The target was arsenate reductase ArsC from Sulfurimonas aquatica.

Target sequence: MNVNKKVLLLCSDNSSLSIIAQAILTKYLSEIDFFSGATKKSKKIDANVIKSLSSHLLWRDEYNSKVYDQNPDINYDLVITLCDKSSKECPKSLSKSTQIQIEYDVPTKNSLSEIEQIIKEMKMELIPIVRNELSE

Starting nanobody, numbered sequentially along the chain: DVQLVESGGGLVQPGGSLRLSCAASGDTGRFAFNGWYRQAPGKQRELVATIFATYGPDYADSVKGRFTISRDNAKNTVYLQMNSLRPEDTAVYYCNAFARDKDGSYKRYWGQGTLVTVSS

Backbone model:
């Protein structure tokens, strides 16, 4: 039986921010199950996101862009919304979970430099925030 | 709600020092973490330093050894001591905090920013 804590990472389309966050958190917090998804409609994962994550040894072939799993039997210990739009669109069915709203600027060009900066910031912020919230 | 107000920016010569302050007001007993960001003209905003209630501080490589973040809980104030300043440190510096809202979710709060100019 899997007893790991479950964390859902949301953004509007699951093509950049939520994939990056999933990859970082999965690498550094291996005792927690991290899921990502779009709030309404997904878009293809950006090629530069894949390239940047691969160069950091963070990419896994199982990562895909999808609308979050809406199975009502899934109970998330934590839901993190990563942009203003996903915070506003967050379904009420997830309201029973503890929520954290952490807005990151959506990369305008998904340039390698924008993505590298996001990786660095998420390492400094998201890892300790998640660890702090779930240790209690 | 939480309000964050930065102060202490100004003009300083290379090699100089400045101390930035970030005063918090409102319902401030719920901070999970504080940080400093900066944004130079035409550049991407970057995280400079973080401090968590349960962890020691962390720093971007570009400022490690020169900048020190600290917190005075009695004054609800976070400081950024900036030493050995360089022209590339020129930016608007923003403090931020994560605090639990009345609905139980954590949200990030930002200050309005304080300008630091390093120029001879």
């Amino acid at each position: 039986m899997n007893v790991n804590k479950k964390v859902l990472l949301l953004c509007s389309d699951n093509s950049s921010l939520s994939i990056i966050a999933q990859a970082i958190l999965t690498k550094y917090l291996s005792e927690i199950d991290f899921f990502s998804g779009a709030t309404k409609k997904s878009k293809k994962i950006d090629a530069n996101v894949i390239k940047s994550l691969s160069s950091h040894l963070l990419w896994r072939d199982e990562y895909n862009s999808k609308v979050y799993d809406q199975n009502p039997d899934i109970n998330y210990d934590l839901v993190i919304t990563l942009c203003d739009k996903s915070s506003k669109e967050c379904p009420k069915s997830l309201s029973k979970s503890t929520q954290i709203q952490i807005e990151y600027d959506v990369p305008t060009k998904n340039s390698l430099s924008e993505i590298e900066q996001i990786i660095k910031e998420m390492k400094m912020e998201l890892i300790p925030i998640v660890r702090n919230e779930l240790s209690e | 709600d939480v309000q964050l107000v930065e102060s202490g920016g100004g003009l300083v010569q290379p090699g100089g020092s400045l101390r930035l302050s970030c005063a918090a007001s409102g319902d401030t007993g719920r901070f999970a973490f504080n940080g400093w960001y900066r944004q130079a003209p035409g550049k991407q905003r970057e995280l400079v330093a973080t401090i968590f209630a349960t962890y020691g501080p962390d720093y971007a490589d570009s400022v490690k050894g020169r900048f020190t973040i600290s917190r005075d809980n009695a004054k609800n104030t976070v400081y950024l001591q900036m030493n050995s300043l360089r022209p590339e440190d020129t930016a608007v510096y923003y403090c931020n905090a994560f605090a639990r809202d009345k609905d139980g979710s954590y949200k990030r709060y930002w200050g309005q920013g304080t300008l630091v100019t390093v120029s001879s």

None of these binders was made or tested; all structures and outcomes were computed.

The first variant carried D103P in the binder's CDR3, where D103 had no lasting contact with the target. On this prediction, the mutation would strengthen binding, and the variant became the parent. Proline made no steady contact either, but binder G104 gained a backbone hydrogen bond with target Q99 and binder Y106 packed against target T98, while binder R100 lost its salt bridge to target E133. Proline restricts the backbone, so it may have helped by shaping the loop.

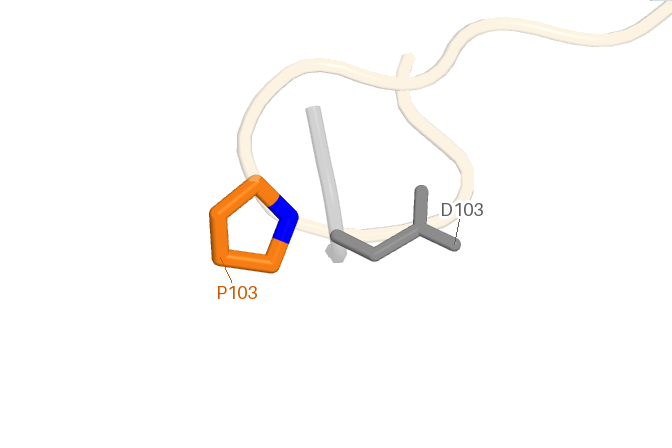
D103P, with no target residue near enough to draw; close-ups show old side chains in gray, new ones in orange and target residues in blue. Dashes in these pictures mark polar contacts in a single prediction; some don't hold up in repeat predictions, and the text doesn't count them.

S105R and R108V were made together in CDR3. Binder S105 had grazed target Q99 and Q101, and R108 had formed a salt bridge with target E125. The pair appeared to impair modeled binding severely and was dropped. No reliable pose emerged, so the new contacts were unknown. Valine cannot form a salt bridge, which suggested a cause, though the arginine at 105 could also have contributed.

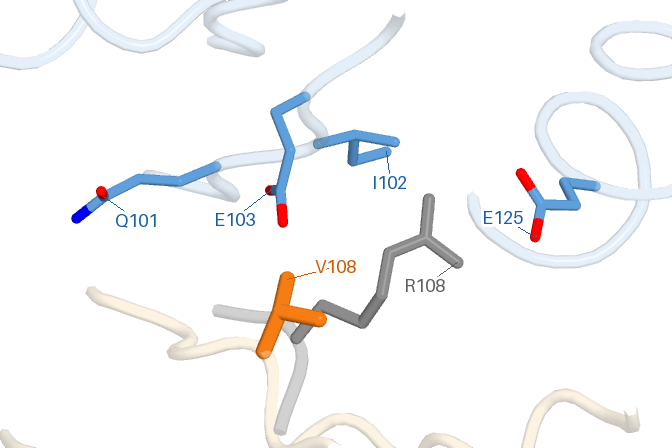
R108V, with the variant overlaid on the earlier design's pose, beside target Q101, I102, E103 and E125.

The next variant combined D58G in CDR2 with G104S in CDR3. Binder D58 had rested against target M124, and G104 had bonded backbone to backbone with target Q99. The result was a predicted loss of affinity, and the parent stayed. Glycine only brushed M124, serine lost the Q99 bond, and binder L47 lost its backbone bond to target E121. Although the R100 salt bridge returned, thinner contact probably outweighed it; neither mutation could be blamed individually.

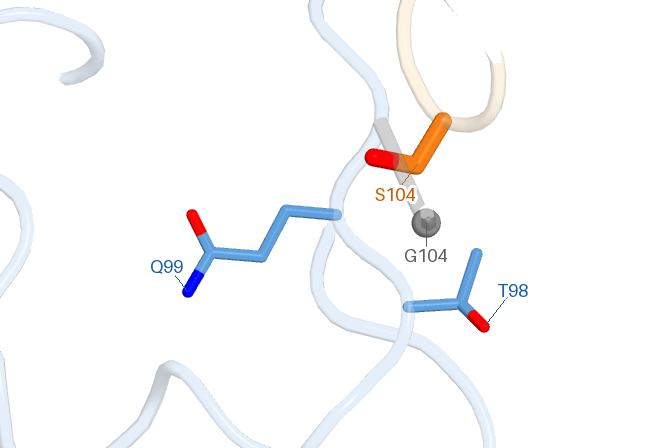
G104S beside target T98 and Q99.

F33L in CDR1 was paired with S105L in CDR3. Binder F33 had packed against target E125 and I129, while S105 had only skimmed target Q99 and Q101. After these mutations, the binder was expected to gain affinity, and both were carried forward. L33 lay against target E125 and P128, and L105 against Q101. Binder framework residues Y37, Q44 and R45 gained contacts with target E121, S113 and Q117, respectively, though backbone bonds from binder L47 and G104 were lost. The leucines may have let the binder seat more snugly, but their contributions were not separated.

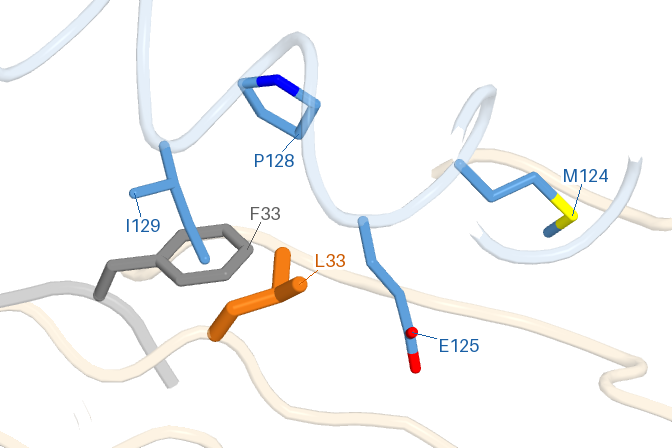
F33L beside target M124, E125, P128 and I129.

F52L in CDR2 came with Y106I in CDR3. Binder F52 had covered target P128, I129 and N132. Y106 had packed against target I100, I102, I129 and E133, hydrogen-bonded to E133, and paired its backbone with Q101 and E103. On this prediction, binding would be about the same, so the parent remained. L52 kept P128 and N132. I106 touched I100 and E133, and its backbone pairing slid along the target strand to Q99 and Q101. The three recently gained framework contacts disappeared while others formed, suggesting an alternative fit of similar quality.

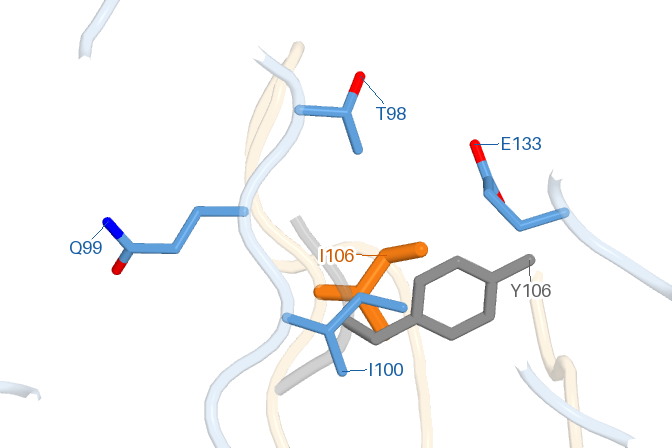
Y106I, with the old binder overlaid on the new pose, beside target T98, Q99, I100 and E133.

F52L was then combined with K102I. Binder F52 had lain against target P128, I129 and N132, while K102 in CDR3 had no stable contact. Modeled binding appeared essentially unaffected, and neither mutation was kept. L52 touched only P128, the new isoleucine found no partner, and binder R45 lost its backbone bond to target Q117. The aromatic ring at 52 seemed dispensable.

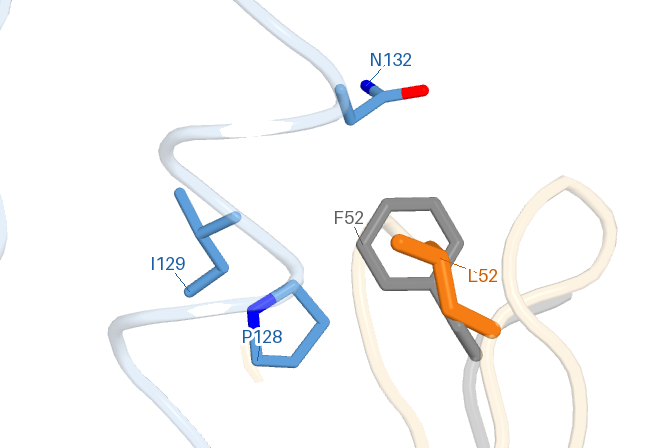
F52L beside target P128, I129 and N132.

Another variant joined T50V in CDR2 to Y106R. Binder T50 had packed against target M124 and hydrogen-bonded to its backbone; Y106 had bonded to the target strand and reached its isoleucines and E133. Predicted affinity was level with the parent, which was retained. The pose shifted: V50, lacking a hydroxyl, packed against target E125 instead, while R106 formed a salt bridge with E133 and paired with Q99 and Q101. Gains and losses plausibly canceled.

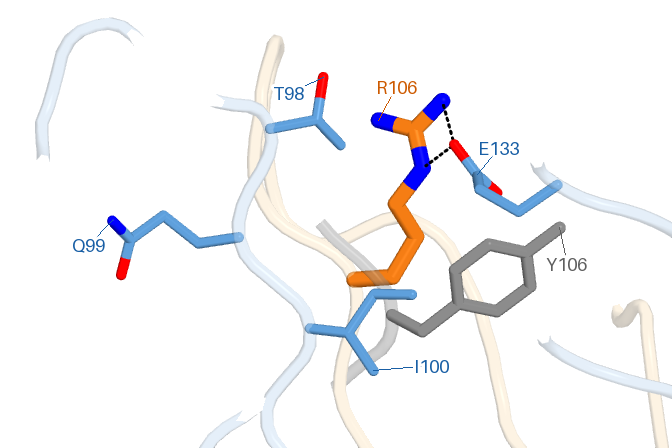
Y106R, with the old binder overlaid on the new pose, beside target T98, Q99, I100 and E133.

R108H altered only the binder arginine that formed a salt bridge with target E125. After this mutation, the binder was expected to lose a great deal of affinity, and the variant was discarded. Histidine still hydrogen-bonded to E125, but the salt bridge was gone, as were binder R45's links to target D105 and Q117 and binder T50's bond to target M124. Histidine is shorter and mostly uncharged at neutral pH. Together with the R108V variant, this suggested that arginine's reach and charge anchored the interface.

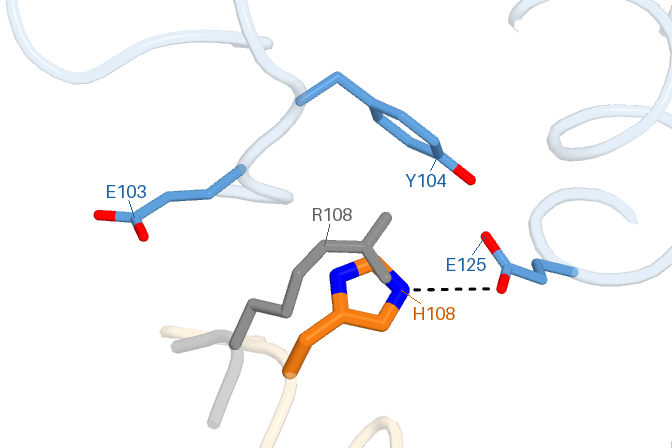
R108H beside target E103, Y104 and E125.

F31L in CDR1 accompanied Y106A. Binder F31 had no persistent contact, whereas Y106 had touched target I100, I102, I129 and E133 and paired with the strand. On this prediction, the pair would make little difference to binding, and it was set aside. L31 remained out of contact, and A106 kept only backbone bonds, now to target Q99 and Q101. That so small a residue sufficed suggested that the backbone did much of the work here.

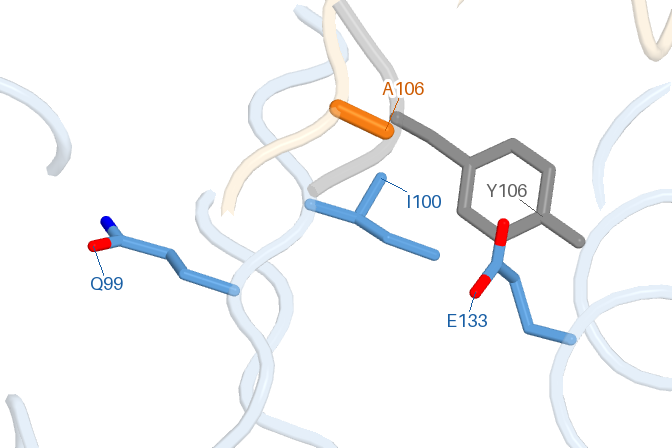
Y106A, with the old binder overlaid on the new pose, beside target Q99, I100 and E133.

G104S was next tried alone. In this parent, binder G104 bonded through its backbone to target Q101. The mutation appeared to leave modeled binding unchanged and was not adopted. Serine made the same bond, so the loop apparently did not need glycine's flexibility.

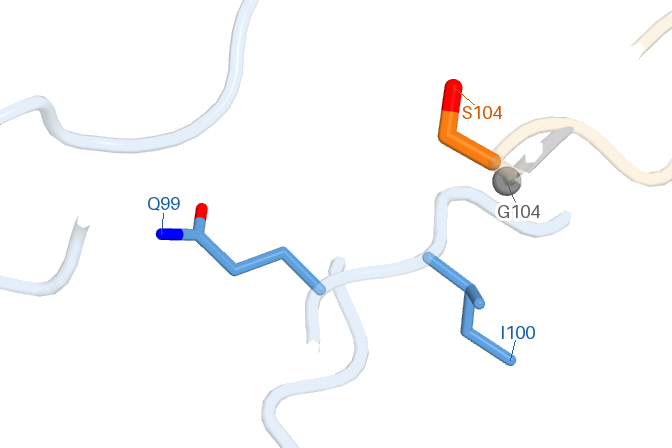
G104S beside target Q99 and I100.

R100N replaced the CDR3 arginine that formed a salt bridge with target E133. The prediction was roughly equal affinity, and the parent stood. Asparagine hardly reached E133, so this salt bridge seemed to contribute little, unlike the one from binder R108.

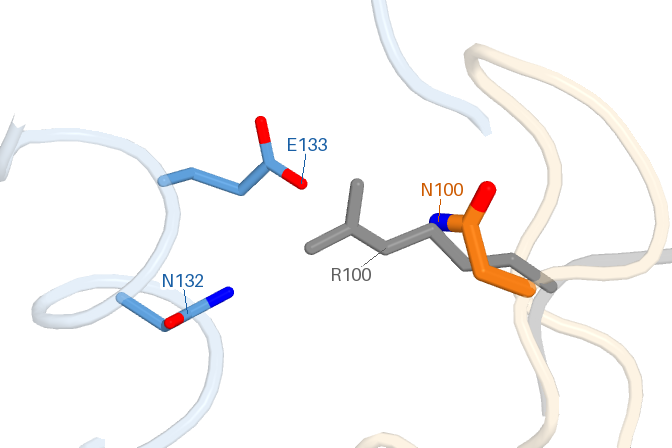
R100N beside target N132 and E133.

Y106M again exchanged the binder tyrosine that lay along the target strand and reached I129 and E133. Afterward, the binder was expected to match the parent's affinity, so the mutation was not retained. Methionine packed against target E133 and paired with Q99 and Q101. The same framework contacts were lost as in the earlier variants at 106, while binder L47 and G104 gained backbone bonds, probably another even trade.

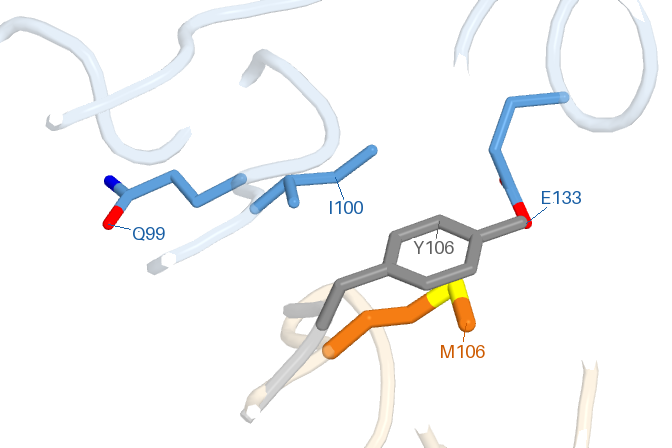
Y106M, with the old binder overlaid on the new pose, beside target Q99, I100 and E133.

T50Y and L105Y were introduced together. Binder T50 had packed against and hydrogen-bonded to target M124, and L105 had rested on target Q101. On this prediction, binding would be much weaker, and both were dropped. Y50 still touched M124 but without the bond, and Y105 added packing and a hydrogen bond with target E103. Binder L47, however, lost its packing against target E121 and E125, and binder R45 its salt bridge to target D105. Since the valine variant had tolerated losing the M124 bond, bulk was the likelier problem, though either tyrosine could have been responsible.

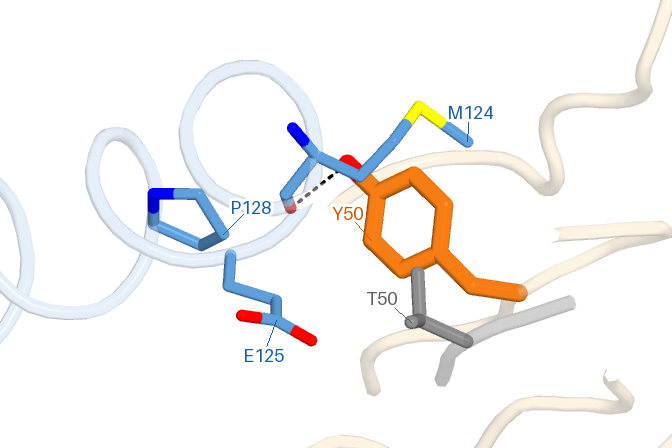
T50Y beside target M124, E125 and P128.

Y55F removed a hydroxyl in CDR2, where binder Y55 had lightly touched target N132 and S135. Modeled binding appeared about the same, and the parent was kept. Phenylalanine packed against N132, and the hydroxyl seemed to have mattered little.

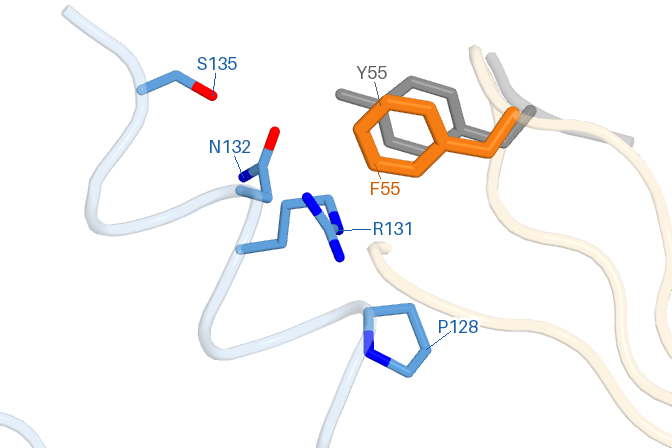
Y55F beside target P128, R131, N132 and S135.

G104S and Y106I were then combined. Binder G104 had bonded to the backbone of target Q101; Y106 had paired with Q101 and E103 and touched the target's isoleucines and E133. The result was a predicted gain in affinity, and this variant became the parent. S104 kept its bond, and this time I106 held the pairing with Q101 and E103 while packing against target I102. Binder R108 added a backbone bond to target E103, and binder Q44 bonded to the backbone of target S113. Neither mutation had helped in its earlier settings, so they may have cooperated, with serine steadying the loop and isoleucine favoring a strand shape.

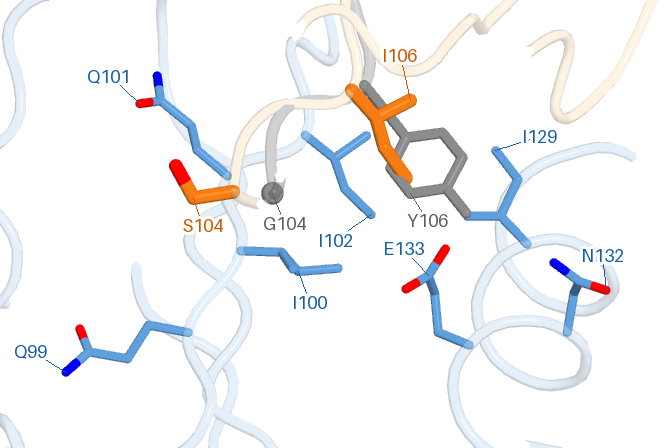
Y106I and G104S beside target Q99, I100, Q101, I102, I129, N132 and E133.

The best design carried F33L, D103P, G104S, S105L and Y106I. It had a confidently modeled interface and was predicted to bind far better than the starting nanobody.

Final sequence: DVQLVESGGGLVQPGGSLRLSCAASGDTGRFALNGWYRQAPGKQRELVATIFATYGPDYADSVKGRFTISRDNAKNTVYLQMNSLRPEDTAVYYCNAFARDKPSLIKRYWGQGTLVTVSS

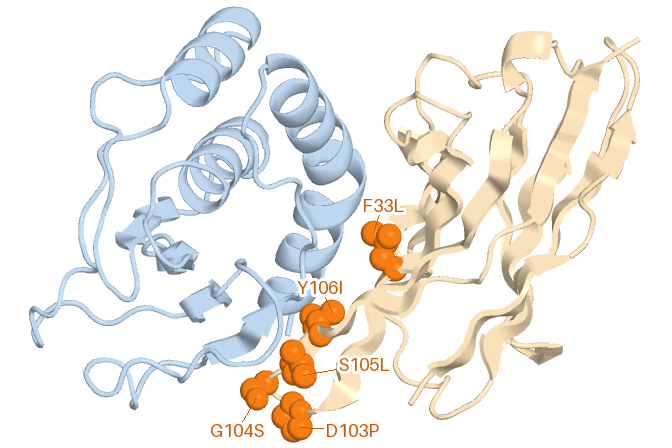
The final complex, with the target in pale blue, the binder in pale orange and side chains that differ from the start as orange spheres.

For this target, the predictions favored a binder that paired CDR3's backbone with the strand at target Q101 and E103 and held target E125 with an arginine at binder 108. They favored proline at binder 103, serine at 104 together with isoleucine at 106, and leucines at 33 and 105 as a pair. Against the helical surface spanning target E121 to I129, the best design kept binder Y37, R45, L47 and F98, although these were never varied, and the small T50. Binder positions 31, 52, 55, 100 and 102 tolerated the substitutions tried, and 106 accepted diverse side chains. The changes to avoid were replacing R108 and, less certainly because they came in pairs, placing tyrosines at 50 and 105 or trimming D58 to glycine.